Q: What chemical problem does this site pose?

A: The target, a putative quinol monooxygenase, presents a strand with backbone groups available for hydrogen bonding, lined with aromatic and charged side chains. A binder must pair with that backbone while accommodating both kinds of neighbor. All structures and binding outcomes here are computed, not measured.

Q: We begin with a 63-residue minibinder.

Target: MAVRVVSNVTIEPEAVDEYLAYWRQRSGECRAEPGALQYQVFRSIEEPNEFALLELWSDQETYDAHWAAQRAIPDRPTFPRAPRSQGRDGIEFYEQRYYRLVDGRWVPADEQGDGER

Starting binder: GDDDDDDDDDDVIHLSARGVSVYFPASFDVDEAIAIFLLILSLLVDVDNEIVNVNIRWSRKYR

Folding the sequences together gives this model.
Amino acid sequence: MAVRVVSNVTIEPEAVDEYLAYWRQRSGECRAEPGALQYQVFRSIEEPNEFALLELWSDQETYDAHWAAQRAIPDRPTFPRAPRSQGRDGIEFYEQRYYRLVDGRWVPADEQGDGER
Amino acid sequence: GDDDDDDDDDDVIHLSARGVSVYFPASFDVDEAIAIFLLILSLLVDVDNEIVNVNIRWSRKYR
Repeated sequence: MAVRVVSNVTIEPEAVDEYLAYWRQRSGECRAEPGALQYQVFRSIEEPNEFALLELWSDQETYDAHWAAQRAIPDRPTFPRAPRSQGRDGIEFYEQRYYRLVDGRWVPADEQGDGER
Repeated sequence: GDDDDDDDDDDVIHLSARGVSVYFPASFDVDEAIAIFLLILSLLVDVDNEIVNVNIRWSRKYR
């Protein structure tokens, strides 16, 4: 099942230019990875030091491989964080699975619910 | 994502469908959690061929 990943990241204003320079290059590398269906960095129009990363991976296995590769990057830069204006920084994972009730049992179905028998 | 070094965020698996929400510890096996959640939904959904979309939300551990 596809895995949606949403990250909220708030960066100290003085570090924003370095953050942007790094992520322009790095996000392109991530988009080229196996199973990467979406990998984009978005900047808030309300607060220019607030960012969101939207990722979509073909399955948990491809996301786990990505994360392992990321942890293996030597001298991976980090950026100082600042308080977020709304909500909180963090990462959330989302998946949807569809089920149909058939003779008292739940069976997997596709998102339209019209899966072939 | 790549900037996911925050390890004290949501420690739960959150399952929801049809206005029902259930939370499981993040250490719980997600397939077992779904099976339990579907049993709970059976108390509310008694129409054969009914379809539900189960939304799954959880934090990723990175240690």

The binder's helical Leu38 rests against target Tyr99 and Trp106, its backbone hydrogen-bonding to the latter. True or false: Leu38Phe would boost predicted affinity.

A: False; it goes down, and the starting design remains the incumbent. The candidate cannot be placed reliably, perhaps because a rigid ring fits poorly between the helix and those aromatics.

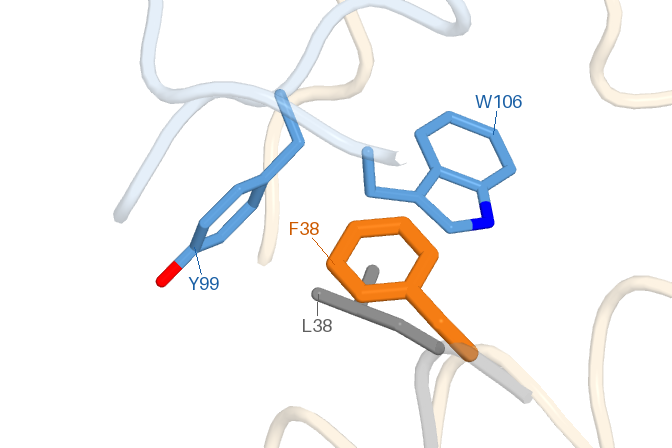
Leu38Phe, overlaid on the earlier pose by target Tyr99 and Trp106, with the old side chain gray, the new orange and target residues blue. Dashes in these pictures mark polar contacts in a single prediction; only those that persist from model to model count as bonds in the text.

Q: Binder Asp48 hydrogen-bonds to the backbone of target Asp103, despite their like charges, and Trp58 pairs its backbone with target Phe93 and leans on it. Say whether Asp48Glu+Trp58Arg raises predicted binding.

A: It does, and this becomes the incumbent. Both positions keep their contacts, and Glu48 also reaches target Leu101. Its extra length may help, though neither substitution can take sole credit.

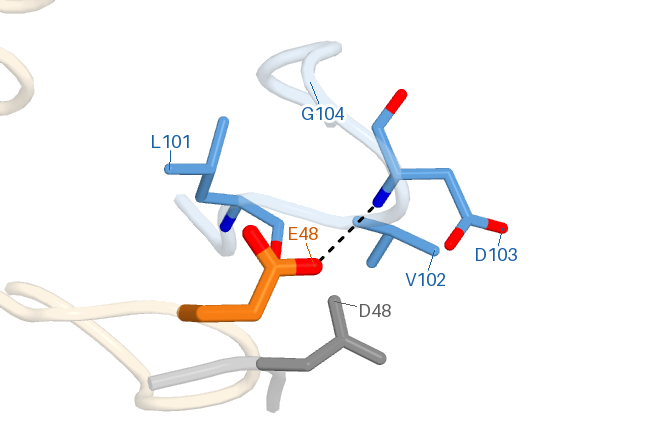
Asp48Glu beside target Leu101 and Asp103.

Q: Binder Asp4 grazes target Arg76, while Ile56 pairs with target Glu95 and lies against it and Arg97. Is Asp4Gln+Ile56His predicted to be the better binder?

A: No, predicted far worse, with no dependable pose. A polar ring may be a poor replacement for strand-favoring isoleucine, but the two effects are entangled.

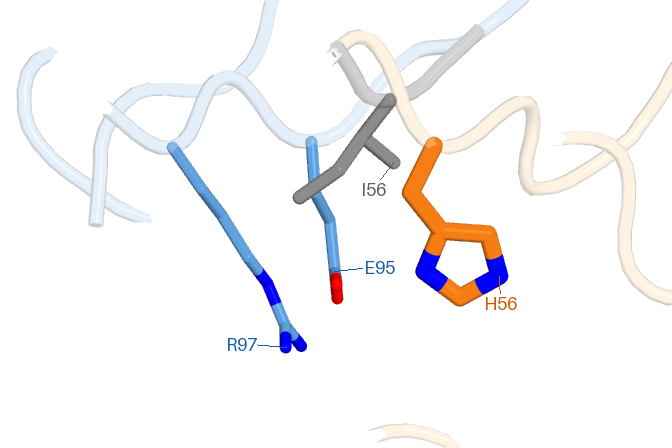
Ile56His near target Glu95 and Arg97.

Q: Binder Asp3 skims target Arg81, and Asn49 bonds backbone to backbone with target Leu101. Would Asp3Glu+Asn49Met be a stronger or weaker candidate?

A: Much weaker, the prediction says, and its placement is uncertain. Asparagine may support the loop shape needed for that bond, though Glu3 could also be responsible.

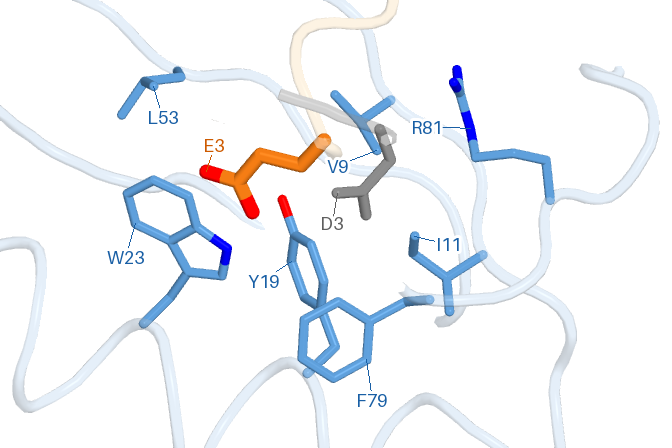
Asp3Glu, overlaid on the earlier pose, near target Trp23, Phe79 and Arg81.

Q: Binder Asp2 and Leu41 only brush target Arg76 and Trp106, respectively. True or false: Asp2Tyr+Leu41Trp would boost modelled affinity.

A: False; it falls. Tyr2 finds no lasting partner. Trp41 meets target Trp106, but binder Leu38 loses its hydrogen bond there and Ser42 its contact, so the added bulk may displace the helix.

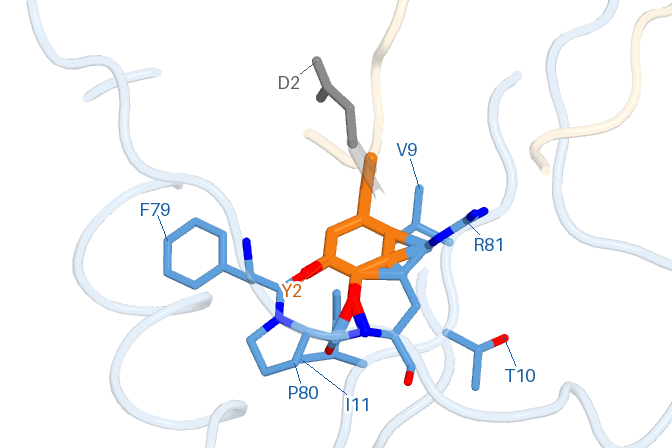
Asp2Tyr near target Phe79, Pro80 and Arg81, with the old binder overlaid on the new pose.

Q: Back to binder Ile56, against target Glu95 and Arg97. Say whether Ile56Phe raises predicted binding.

A: It doesn't; it lowers it sharply. Phe56 keeps the same partners, so its contacts don't explain the drop. The strand may prefer isoleucine's branched shape to a ring.

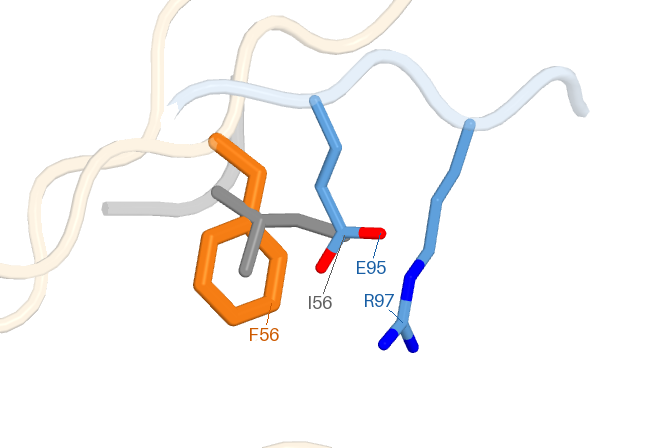
Ile56Phe beside target Glu95 and Arg97.

Q: Binder Val54 pairs with target Arg97 and nestles against Tyr99. Is Val54Tyr predicted to bind better?

A: No, far worse, and no trustworthy arrangement emerges. Tyrosine probably needs more room than the paired strands allow.

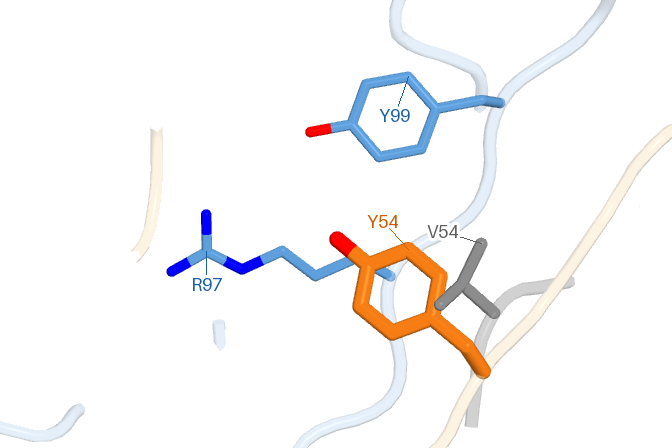
Val54Tyr by target Arg97 and Tyr99.

Q: Binder Val52 pairs with target Tyr99 and touches Trp106. Would Val52Leu be stronger or weaker?

A: Far weaker in the model, with the pose left unresolved. Leucine adds just one carbon but moves the branch away from the backbone, which may spoil both strand preference and fit.

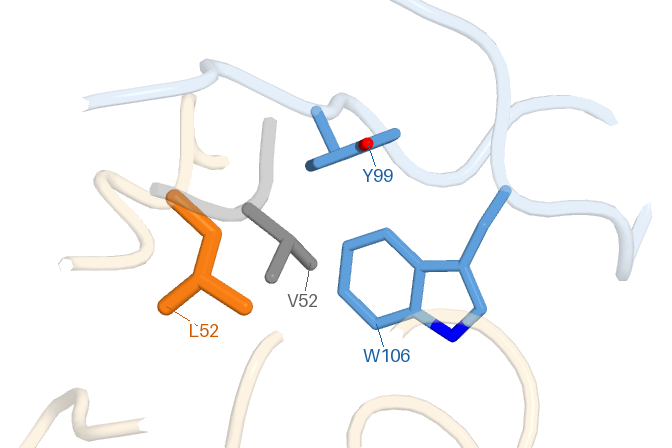
Val52Leu by target Tyr99 and Trp106.

Q: Binder Leu38 still sits against target Tyr99 and Trp106. True or false: Leu38Trp would boost computed affinity.

A: False; it drops steeply, again without a reliable pose. Together with phenylalanine, this suggests little space for rings.

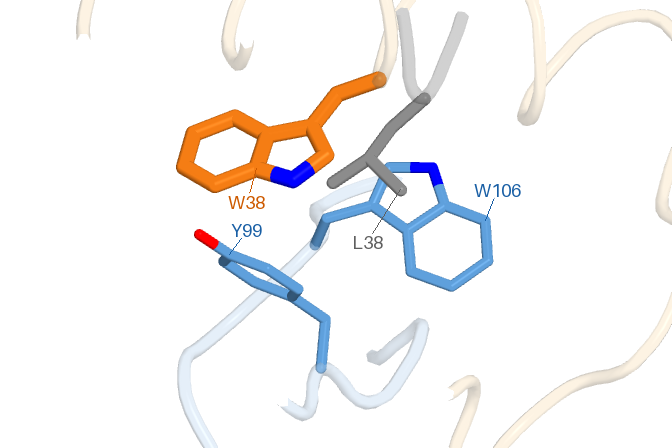
Leu38Trp by target Tyr99 and Trp106.

Q: Binder Ser59 lightly touches target Arg88, Ile91 and Glu92. Say whether Ser59Thr raises predicted binding.

A: It does, giving a new incumbent. Thr59 only grazes target Ile91 and Glu92, so contacts don't account for the gain. Threonine's branching may steady the strand while preserving the hydroxyl.

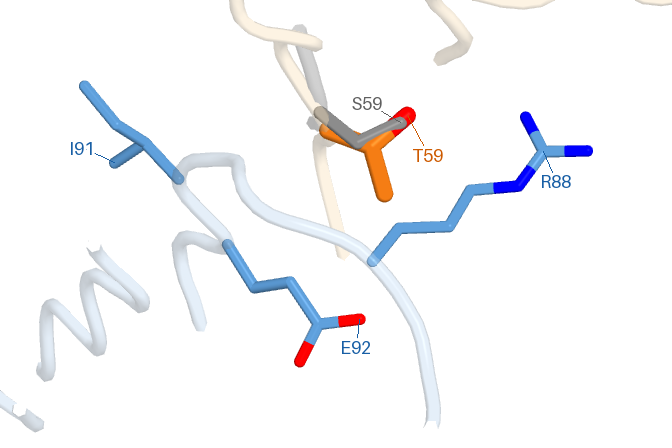
Ser59Thr near target Arg88, Ile91 and Glu92.

Q: Binder Val54 and Ile56 pair with target Arg97 and Glu95, covering Tyr99 as well. Is Val54Tyr+Ile56Lys predicted to be better?

A: No, predicted far worse, with no credible placement. Val54Tyr alone already does comparable damage, so this says little about lysine.

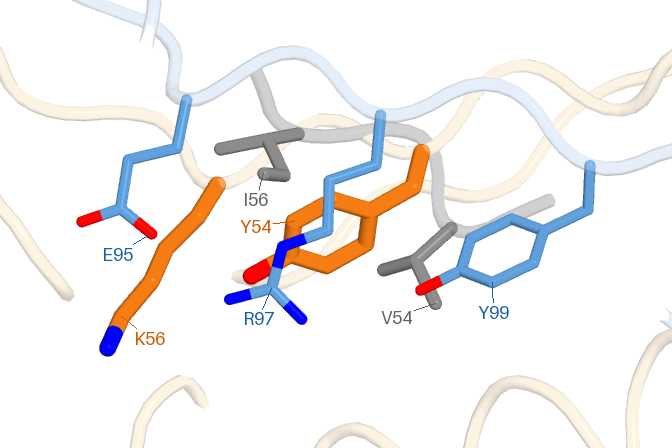
Val54Tyr+Ile56Lys by target Glu95, Arg97 and Tyr99.

Q: Binder Asn53 contacts target Gln96 and Tyr98, while Arg60 pairs with target Ile91 and lies on Phe93. Would Asn53Pro+Arg60Tyr be stronger or weaker?

A: Stronger, by the prediction, and it takes over as incumbent. Both keep their contacts, and Tyr60 also covers target Ile91. Binder Asp7 and Asp10 gain salt bridges to target Arg88, and Thr59 a hydrogen bond to target Glu92. Tyrosine plausibly suits the hydrophobic patch, and proline may fit because position 53 donates no backbone hydrogen bond to the target. Their contributions cannot be separated.

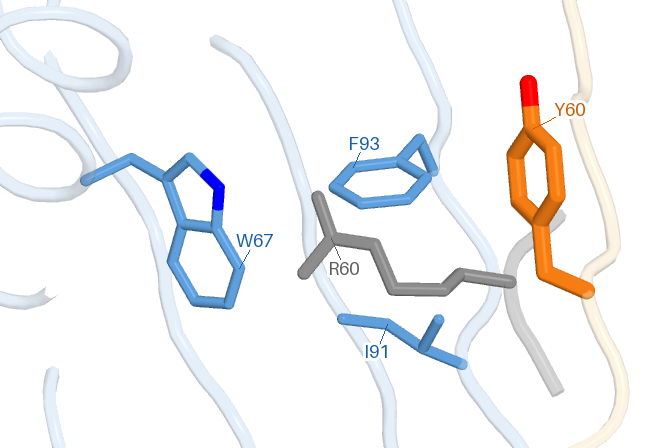
Arg60Tyr among target Trp67, Ile91 and Phe93.

Q: Binder Asn55 hydrogen-bonds to target Gln96. True or false: Asn55Phe would boost predicted affinity.

A: False; it stays about level, and the incumbent stands. Phe55 lies against that glutamine instead, and binder Thr59 loses its hydrogen bond. The added surface may offset the lost polar contacts.

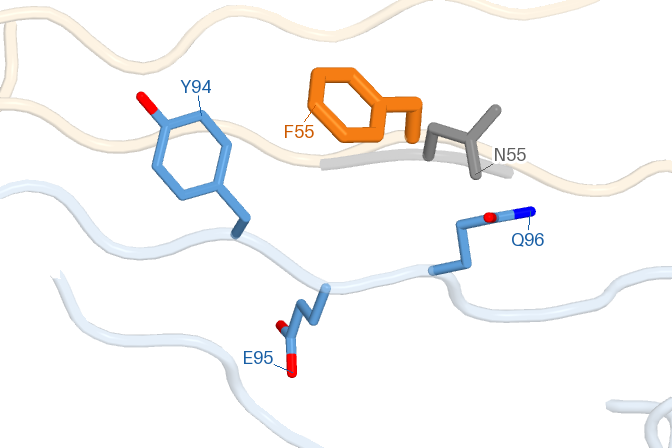
Asn55Phe beside target Tyr94, Glu95 and Gln96.

Q: Binder Leu38 contacts target Tyr99 and Trp106, and Ser42 also touches that tryptophan. Say whether Leu38His+Ser42Trp raises modelled binding.

A: It doesn't; it lowers it. His38 keeps leucine's contacts, Trp42 meets target Leu101 instead, and binder Asp7 loses its salt bridge. Either ring might crowd the helix.

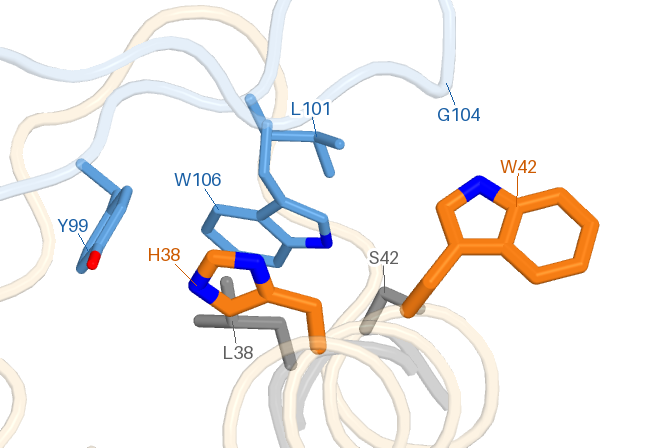
Leu38His+Ser42Trp near target Tyr99, Leu101 and Trp106.

Q: Binder Leu38 holds those same partners, and Arg58 pairs with and rests on target Phe93. Is Leu38Phe+Arg58His predicted to bind better?

A: No, far worse. Both keep their partners, but Phe38 loses the backbone hydrogen bond, and binder Ile34, Ser42 and Asn49 shed contacts. That suggests a shifted helix, consistent with Leu38Phe alone, though His58 may contribute.

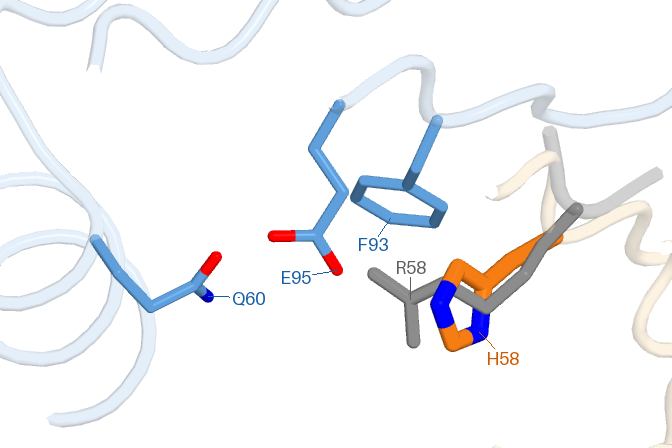
Arg58His near target Gln60, Phe93 and Glu95.

Q: Binder Asp6 skims target Arg88, while Glu48 touches target Leu101 and bonds to the Asp103 backbone. Would Asp6Glu+Glu48Asp be stronger or weaker?

A: Neither; it is predicted equivalent and is not kept. Glu6 stays peripheral, Asp48 only brushes target Leu101, and the hydrogen bonds from binder positions 48 and 59 disappear. Those bonds therefore seem dispensable.

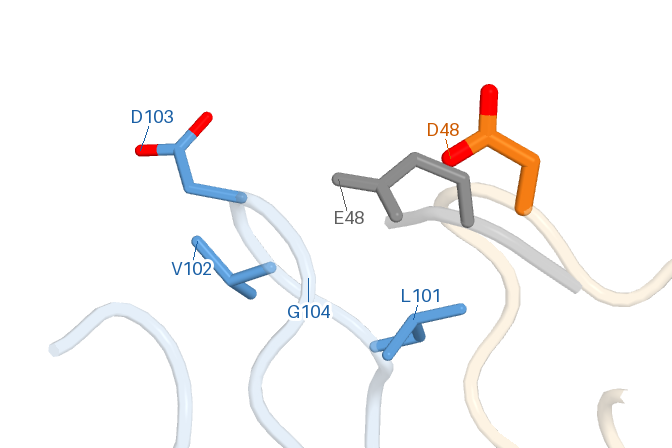
Glu48Asp beside target Leu101 and Asp103.

Q: Binder Val47 rests on target Trp106. True or false: Val47Ile would boost predicted affinity.

A: False; it stays roughly level, so the incumbent remains. Ile47 keeps that contact, suggesting the loop has room for another carbon. The binder's salt bridges to target Arg88 vanish without evident cost.

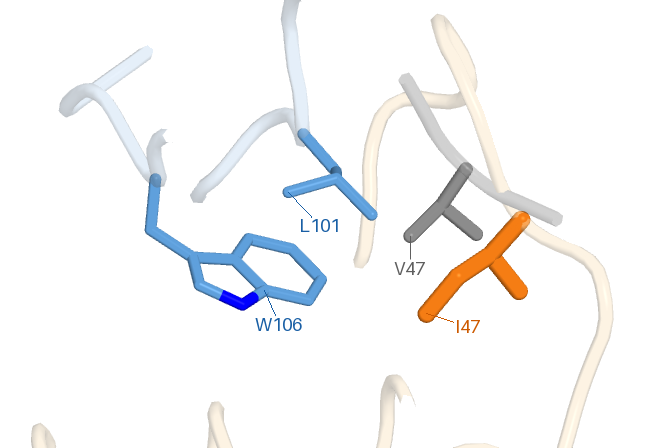
Val47Ile near target Leu101 and Trp106.

Q: Which design is best overall?

A: The one carrying Asp48Glu+Asn53Pro+Trp58Arg+Ser59Thr+Arg60Tyr. It is predicted to bind far better than the start, with a confidently modelled interface.

Final binder: GDDDDDDDDDDVIHLSARGVSVYFPASFDVDEAIAIFLLILSLLVDVENEIVPVNIRRTYKYR

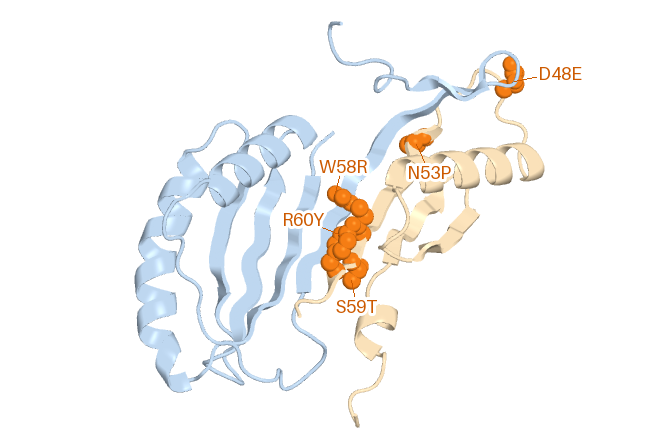
The final complex, with the target pale blue, the binder pale orange and substituted side chains as orange spheres.

Q: What does this target want from a binder?

A: The predictions favor a strand whose positions 52, 54, 56, 58 and 60 pair with target Tyr99, Arg97, Glu95, Phe93 and Ile91. They favor compact, branched side chains at binder Val52, Val54 and Ile56, threonine at 59, and leucine at 38 against target Tyr99 and Trp106. Tyr60 with Pro53, and Arg58 with Glu48, are favored as pairs, while positions 47 and 55 allow some variety. Binder acids complement target Arg88 and Arg97, although the Arg88 bridges appear optional.

The predictions disfavor rings at binder positions 38, 54 and 56 and even leucine at 52. More tentatively, they argue against tryptophan at 41 or 42 and against replacing Asn49.